# Shaping a Minibinder for a DUF402 Protein

The target is a DUF402 domain-containing protein from *Nocardioides*. Its binding site spreads across strands and loops, with exposed aromatic side chains alongside several acidic ones.

Target sequence: MSRRSAMMMEPGTRMTLMCYTDTHGYGWQHVDLFVHDASGHELDWVHWEVSGDGPEIADRVTSRVEPSLRRTSEWRHAVSASGMDYWTADASWEDA

Starting minibinder, 94 residues: MTLEELIKMTPAEQEAYLRENKPGLLEKYAEKLVENGKTLEAYRRILKEFRNDVKEFFAENGLVDENGEPPYIQAAFAIAPLLKLARKIEAARQ

A model of the two together, with the target as the first chain:
């Protein structure tokens, strides 16, 4: 289950990691993994908490909680319309 | 309300919008988290159910992109007010 499924091997499937700064002070930090098909329809979403803001901690915690998941691009920084700093990156399941 | 307006909302504004337009949703899932979210598996399942209900609410109100998909990032942001409420409930039940 955690490595690959038939759905995740479909052409055009995209996996996106996202992490944040807790700009609005809600007292939690997390990583989201979004999985979409080629049409942009969401296939899955997985979420885990992290111990701090930003990409370095996101990578560290991700490698521990999902060791088969590989980030396959640089983190791309952006600021949301509400002022939240966030980062996105591409991901894929790692071959054993 | 438009998709553009939703995207500009802070989590506090999203919370207010949900409470006004889908009363009871946050409370339902926050109580589920406190009562049943003790393992990672249950926690993740409850969050997925909540987020799916938020996405369905957005879709029912026409808050979708050109492909008919509700804004997946804003649906994830709704987790913040949910977790805040769950912490309140847990503290009050001591």
């Amino acid at each position: 289950m955690s490595r690959r499924s038939a759905m995740m091997m479909e052409p055009g499937t995209r996996m996106t990691l996202m992490c944040y700064t807790d700009t609005h002070g809600y007292g939690w930090q997390h990583v989201d993994l979004f999985v979409h098909d080629a049409s942009g329809h969401e296939l899955d979403w997985v979420h885990w908490e992290v111990s701090g803001d930003g990409p370095e901690i996101a990578d560290r915690v991700t490698s521990r909680v999902e060791p088969s998941l590989r980030r396959t691009s640089e983190w791309r920084h952006a600021v949301s319309a509400s002022g939240m700093d966030y980062w996105t990156a591409d991901a894929s399941w790692e071959d054993a | 309300m438009t998709l553009e307006e939703l995207i500009k909302m802070t989590p506090a504004e999203q919370e207010a919008y949900l409470r006004e337009n889908k009363p009871g949703l946050l409370e339902k899932y926050a109580e589920k988290l406190v009562e049943n979210g003790k393992t990672l598996e249950a926690y993740r399942r409850i969050l997925k159910e909540f987020r799916n209900d938020v996405k369905e609410f957005f879709a029912e109100n026409g808050l979708v992109d050109e492909n008919g998909e509700p804004p997946y990032i804003q649906a994830a942001f709704a987790i913040a007010p949910l977790l805040k409420l769950a912490r309140k409930i847990e503290a009050a039940r001591q």

All structures and outcomes described here are computed predictions, not experimental measurements.

Initially, binder helix 4 lies along target Trp45 and His47 and forms salt bridges with acidic residues, including target Glu42 and Asp44. Helix 5 covers target Tyr26, Trp28 and Phe34, while the binder's N-terminal region reaches target His24 and Ala81. Each step makes one or more substitutions in the working design, the best binder so far, and is judged against it.

## Helix 5 and the preceding loop

Step 1 is Y72K/F77Y, in helix 5. Binder Tyr72 rests against target Phe34 and His36, and Phe77 against target Tyr20. The variant is a better predicted binder and becomes the working design. Lys72 keeps both neighbours and adds a hydrogen bond to target His36, while Tyr77 meets target Trp28 and Met84. Lysine may suit this spot by combining a nonpolar stem with a polar tip, although either substitution could supply the gain.

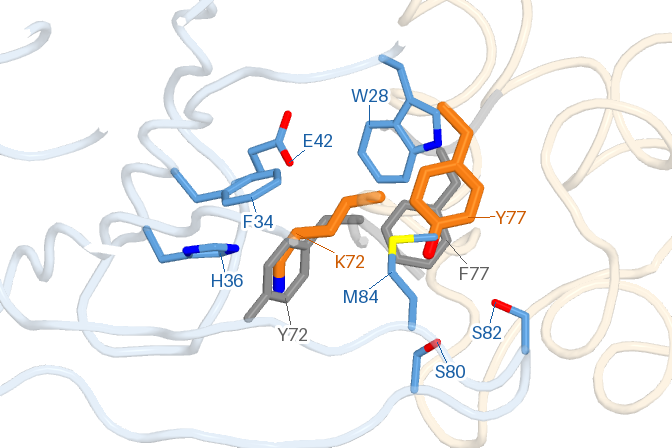
Y72K/F77Y, with old side chains gray, new ones orange, and target residues, including Trp28, Phe34, His36 and Met84, blue. Here and below, any dashes link polar atoms that lie close in one sampled model; a bond that most other predictions lack is treated as absent in the text.

Step 2, E69K, reverses the charge of a loop residue with no persistent target contact. Predicted affinity is far lower, and Glu69 stays. The variant cannot be placed reliably on the target, so contacts offer no explanation.

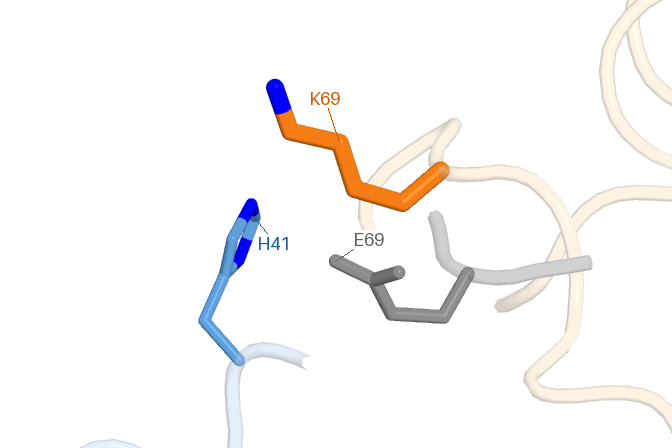
E69K overlaid on the earlier design's pose, near target His41.

## The N-terminal edge and the central helices

Step 3 introduces I7E/L40Y. Ile7 in helix 1 touches target Ala81, whereas Leu40 in helix 4 has no regular target partner. The pair ranks higher and is carried forward. Glu7 only grazes target Ala81 and Ser82, as Tyr40 does target His47, Trp48 and Glu49. However, binder Tyr43 and Arg44 gain hydrogen bonds to target Glu49 and the His47 backbone, respectively, suggesting a better seated helix 4.

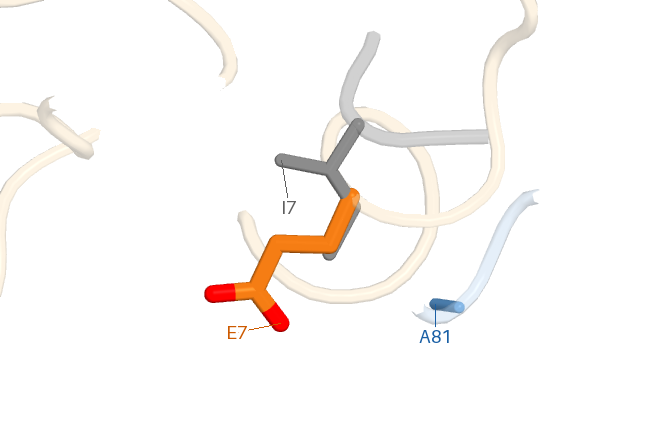
I7E beside target Ala81.

Step 4 combines K8D/R51A/Y77F. Binder Lys8 brushes target Ala81 and Ser82, Arg51 forms a salt bridge with target Glu42 and leans on Trp45, and Tyr77 contacts target Met84. This combination is predicted to impair binding severely and is discarded. No dependable pose emerges. Losing arginine's charge pairing and packing is a plausible cause, but the other substitutions may contribute.

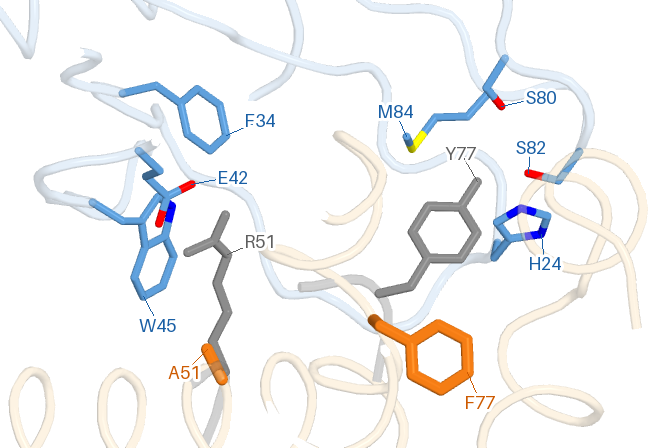
Y77F and R51A superimposed on the earlier pose, with target Glu42, Trp45 and Met84.

Step 5 makes E7Q/M9K/I73N. Binder Glu7 and Met9 both skim target Ser82, while Ile73 nestles against target Met18 and Tyr86. The result is a much poorer predicted binder and is not kept. Gln7 makes a backbone hydrogen bond with target Ser82, but Asn73 finds no lasting partner, the binder shifts, and helix 4 loses contacts. Polar asparagine probably matches the hydrophobic patch poorly, though it is not tested alone.

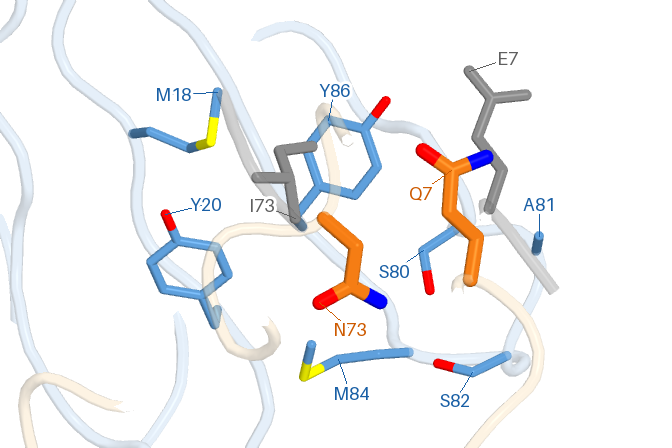
I73N and E7Q with target Met18, Ser82 and Tyr86.

In step 6, L47W/K72F/A80I alters residues that lie against target His47, Phe34 and Tyr26, respectively. The variant ranks far lower and is dropped. Each new residue reaches more of the target: Trp47 adds target Trp45, Phe72 adds Met18, and Ile80 adds Trp28 and His30. Yet binder Tyr43 loses target Glu49, and Arg44 loses target His47. The added bulk may disturb the fit of helix 4, illustrating that new packing can carry a cost elsewhere.

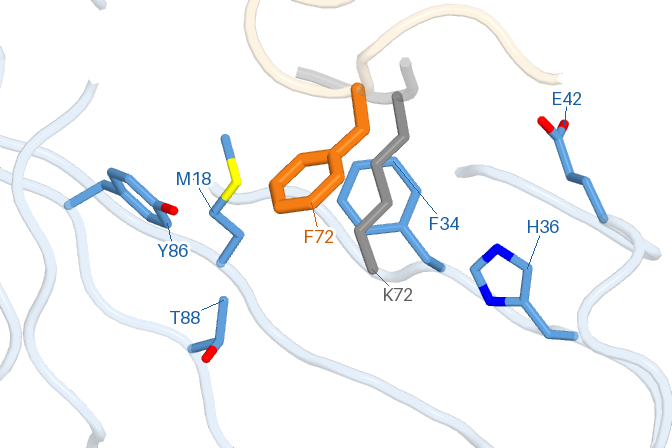
K72F among target Met18, Phe34, His36 and Glu42.

## Positions around the contact face

Step 7, A42G/A75L, changes alanines in helices 4 and 5, neither in sustained contact with the target. The variant is predicted to bind more weakly, so both alanines remain. The new residues also stay off the target, but binder Tyr43 switches from target Glu49 to His47, and Arg44 leaves His47 and lies near the like-charged target Arg3. Glycine's flexibility or leucine's size could unsettle the helices.

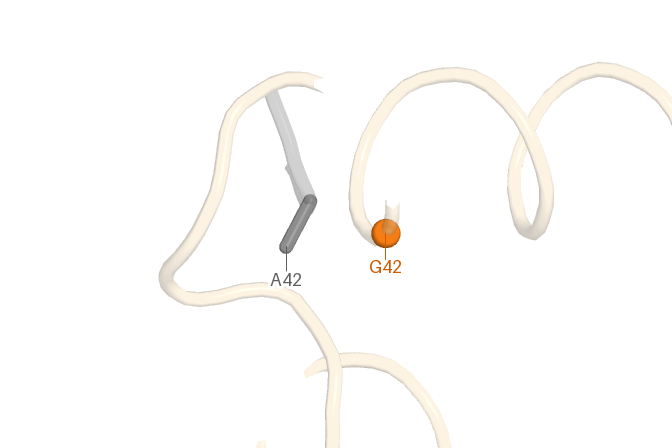
A42G, with no target residue close enough to draw.

Step 8 is A59R/P81A/I89V. Of the old residues, only Pro81 in helix 5 reaches the target, lightly touching its Tyr26. Predicted affinity is higher, and all three substitutions enter the working design. Ala81 keeps that light touch, while Arg59 and Val89 make no steady contact. Elsewhere, binder Lys72 regains its hydrogen bond to target His36, and Ile73 adds target Met84. Removing proline may regularize helix 5, but the credit cannot be divided.

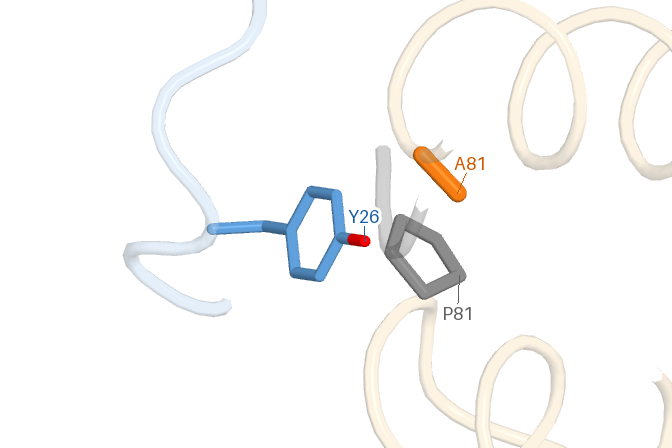
P81A next to target Tyr26.

Step 9, K22R, exchanges a loop lysine that does not engage the target. The ranking is essentially unchanged, and Lys22 is retained. Arginine preserves the charge and likewise finds no partner, which probably accounts for the result.

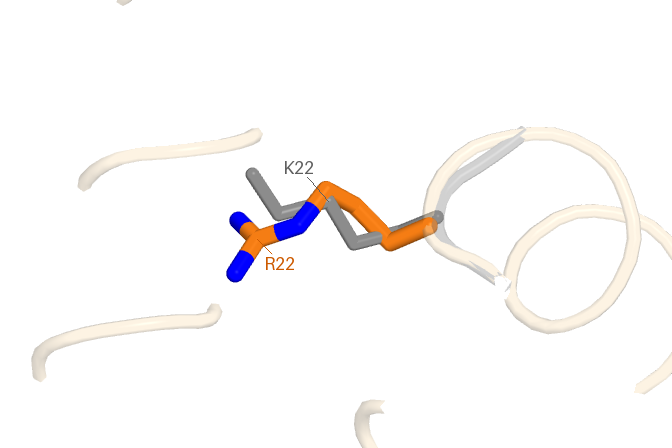
K22R, with no target residue within drawing range.

Step 10 places Q14I in helix 2, where Gln14 has no stable target contact. The variant is predicted to bind more tightly and becomes the working design. Ile14 does not engage the target either, but binder Asn67 gains a backbone hydrogen bond to target His41, and Glu69 settles against target Glu42 despite their like charges. The benefit appears indirect, and the contacts do not reveal how it arises.

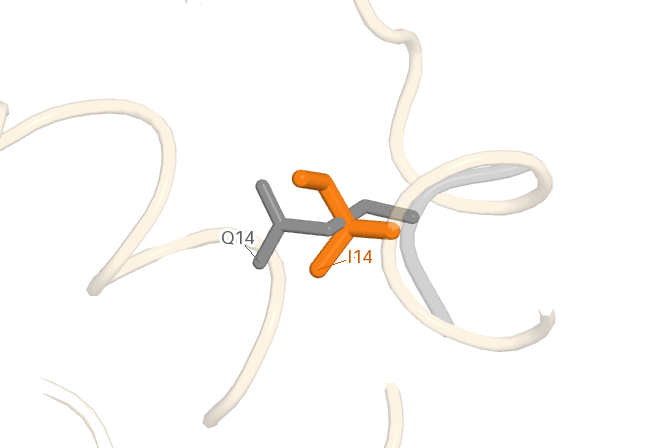
Q14I, with no target residue near enough to show.

## Around target Glu42 and Trp45

Step 11 applies R51P/E69S. Binder Arg51 pairs with target Glu42 and rests on Trp45; Glu69 lies against target His41 and Glu42, hydrogen bonding to the latter's backbone. Predicted binding is much weaker, and the pair is rejected. Pro51 still touches target Trp45, but the salt bridge disappears, Ser69 disengages and the binder moves. Lost polar contacts and a proline distorting helix 4 are both reasonable explanations.

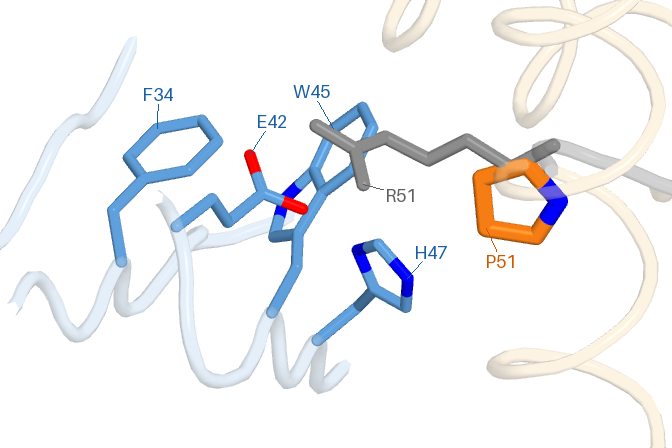
R51P with target Glu42, Trp45 and His47.

Step 12 tests K8R/Y77M. Binder Lys8 sits at the fringe by target Ala81 and Ser82, while Tyr77 contacts target Tyr26 and Met84 and hydrogen bonds to Ser82. The variant ranks lower and is set aside. Arg8 remains as marginal as lysine, whereas Met77 keeps only target Met84. The missing ring and hydroxyl seem the likelier source of the decline.

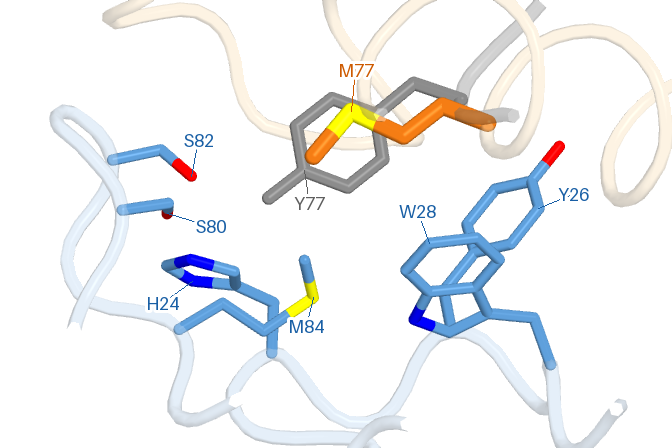
Y77M near target Tyr26, Ser82 and Met84.

Step 13 is K72R. By now, binder Lys72 lies on target Phe34, hydrogen bonds to His36 and forms a salt bridge with Glu42. The substitution is predicted to impair binding greatly, so lysine stays. Arg72 retains only the Phe34 contact, and binder Glu69 loses its bond to the target backbone. Positive charge alone is apparently insufficient: arginine's broad, flat end may not fit where lysine's compact amino group reaches both polar partners.

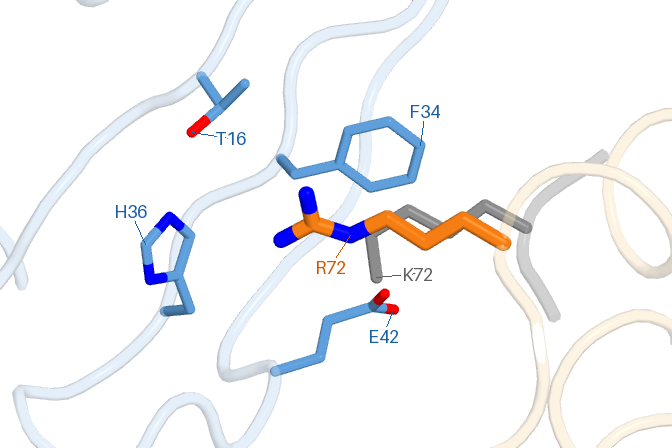
K72R facing target Phe34, His36 and Glu42.

Step 14 brings Y43A/R51H/N52K to helix 4. Binder Tyr43 touches and hydrogen bonds to target Glu49, Arg51 engages target Glu42 and Trp45, and Asn52 has no consistent partner. This is a far poorer predicted binder, and it goes no further. Neither Ala43 nor Lys52 holds a target contact, and His51 keeps only Trp45. Binder Lys72 also loses its salt bridge, so weaker pairing with the target's acids probably contributes.

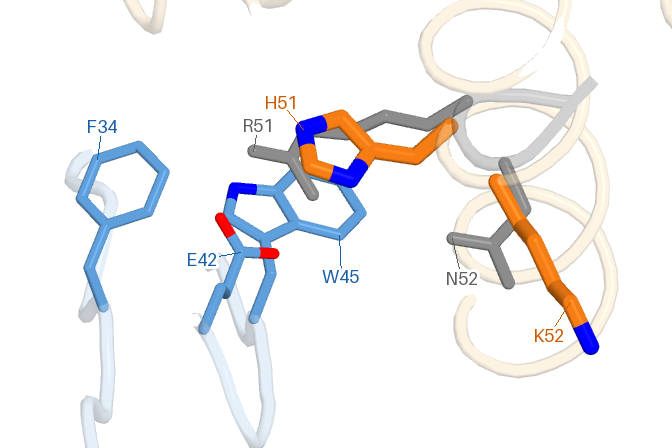
R51H and N52K with target Phe34, Glu42 and Trp45.

## Along helices 4 and 5

Step 15, F57L, shrinks a helix 4 residue that lacks a regular target contact. Predicted affinity is about the same, and the working design keeps Phe57. Leu57 also stays clear of the target, and one hydrophobic side chain presumably serves about as well as the other.

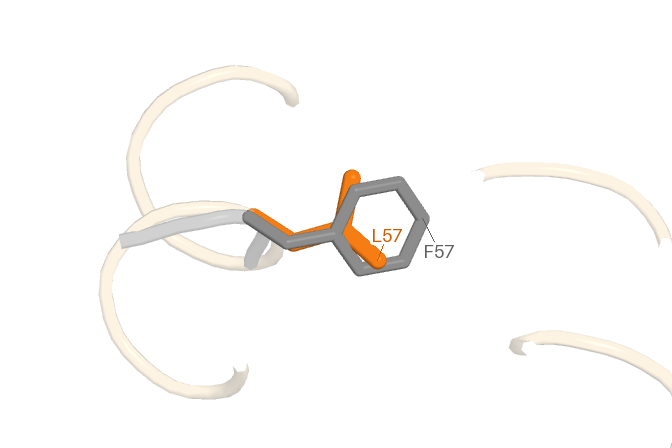
F57L, with no target residue close enough to appear.

Step 16 reverses three charges with R44D/K48D/E69R. Binder Arg44 touches target His47 near Arg3; Lys48 pairs with target Asp44 and both contacts Trp45 and hydrogen bonds to its backbone; Glu69 adjoins target His41 and Glu42. The variant is a poorer predicted binder and is not adopted. The new aspartates make only glancing contacts, while Arg69 bonds to the backbone of target Ser39 and Gly40. Those bonds may not compensate for putting short, negative side chains against an acidic strand.

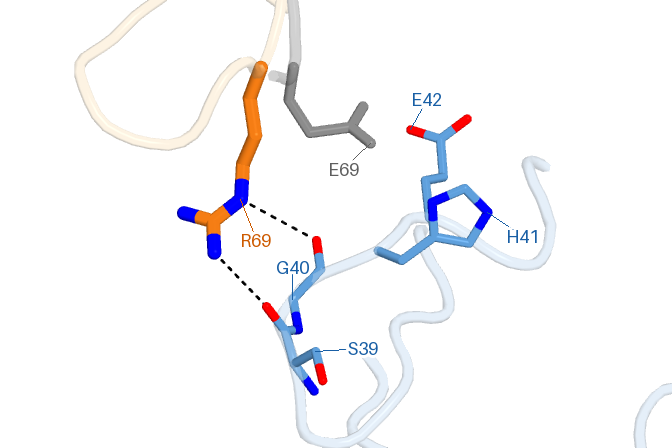
E69R beside target Ser39, Gly40, His41 and Glu42.

Step 17 makes K8R/R87E. Binder Lys8 grazes target Ala81 and Ser82, and Arg87 just reaches target Gly27. The pair ranks about level with the working design and is not retained. Arg8 rests on target Ala81, while Glu87 has no lasting contact, suggesting that these peripheral interactions matter little.

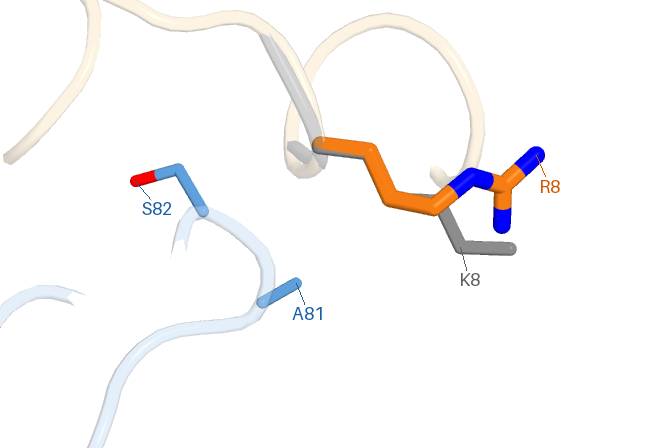
K8R alongside target Ala81 and Ser82.

Step 18 combines Y43L/I73V/I79Y. Binder Tyr43 bonds to target Glu49, Ile73 fits against target Met18, Met84 and Tyr86, and Ile79 contacts target Trp28 and Trp45. Predicted affinity falls sharply, leaving the working design in place. The pose is too uncertain to read. A lost hydroxyl at 43, reduced packing at 73 or crowding at 79 could each be responsible.

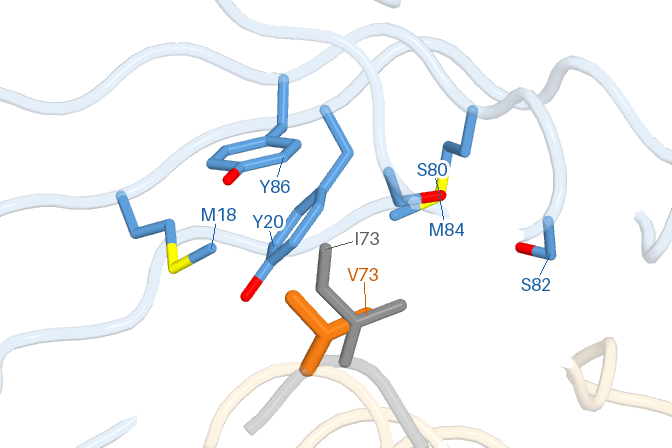
I73V with target Met18, Met84 and Tyr86.

Step 19 is K48M/R51E/I73V. Binder Lys48 and Arg51 pair with target Asp44 and Glu42, respectively, and both lean on Trp45; Ile73 occupies the patch around target Met18. The variant ranks much lower and is discarded. Although no reliable complex is predicted, removing both positive charges and placing glutamate near target Glu42 probably spoils the charge match. Valine's share remains unresolved.

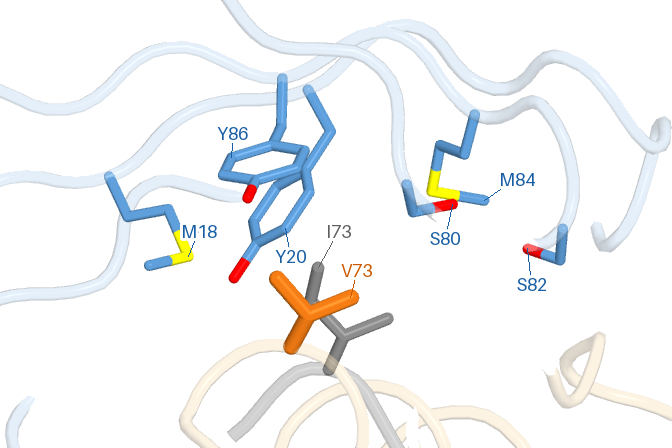
I73V amid target Met18, Tyr20, Met84 and Tyr86.

## The interface as a whole

The best design is the one from step 10, carrying I7E/Q14I/L40Y/A59R/Y72K/F77Y/P81A/I89V. It is a far better predicted binder than the starting design, and its interface is modelled with confidence.

Final sequence: MTLEELEKMTPAEIEAYLRENKPGLLEKYAEKLVENGKTYEAYRRILKEFRNDVKEFFRENGLVDENGEPPKIQAAYAIAALLKLARKVEAARQ

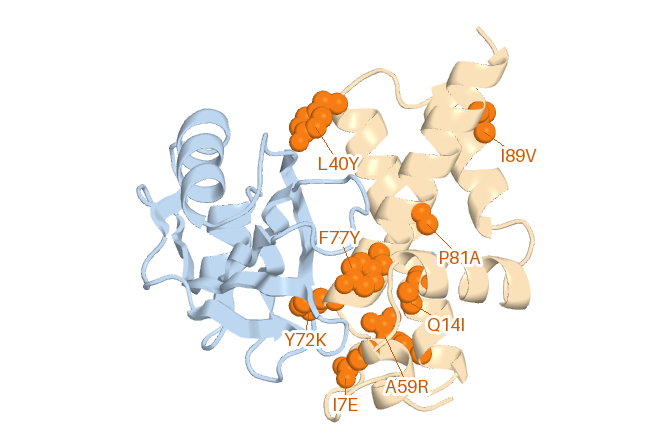
The final complex, with the target pale blue, the binder pale orange, and side chains that differ from the start as orange spheres.

The predictions favor long, positive side chains at binder positions 48, 51 and 55, facing target Asp44 and Glu42, with the first two also lying on target Trp45. At 72 they favor lysine specifically, which links target Phe34, His36 and Glu42. Glutamate is preferred at 69, despite its acidic neighbour on the target.

Elsewhere, the favored design sets Ile73 against target Met18, Met84 and Tyr86, and Ile79, Ala80 and Leu83 against the aromatic surface of target Tyr26, Trp28 and Trp45. Binder Tyr43 and Tyr77 combine packing with hydrogen bonds to target Glu49 and Ser82, respectively. Most of these preferences rest on grouped substitutions or modelled contacts alone; those for Lys72, Glu69 and the noncontacting Ile14 have support from single substitutions.

The predictions argue against acidic residues at binder positions 48 and 51, a smaller or polar residue at 73, glycine or proline within helix 4, and extra bulk on the contact face that displaces existing hydrogen bonds.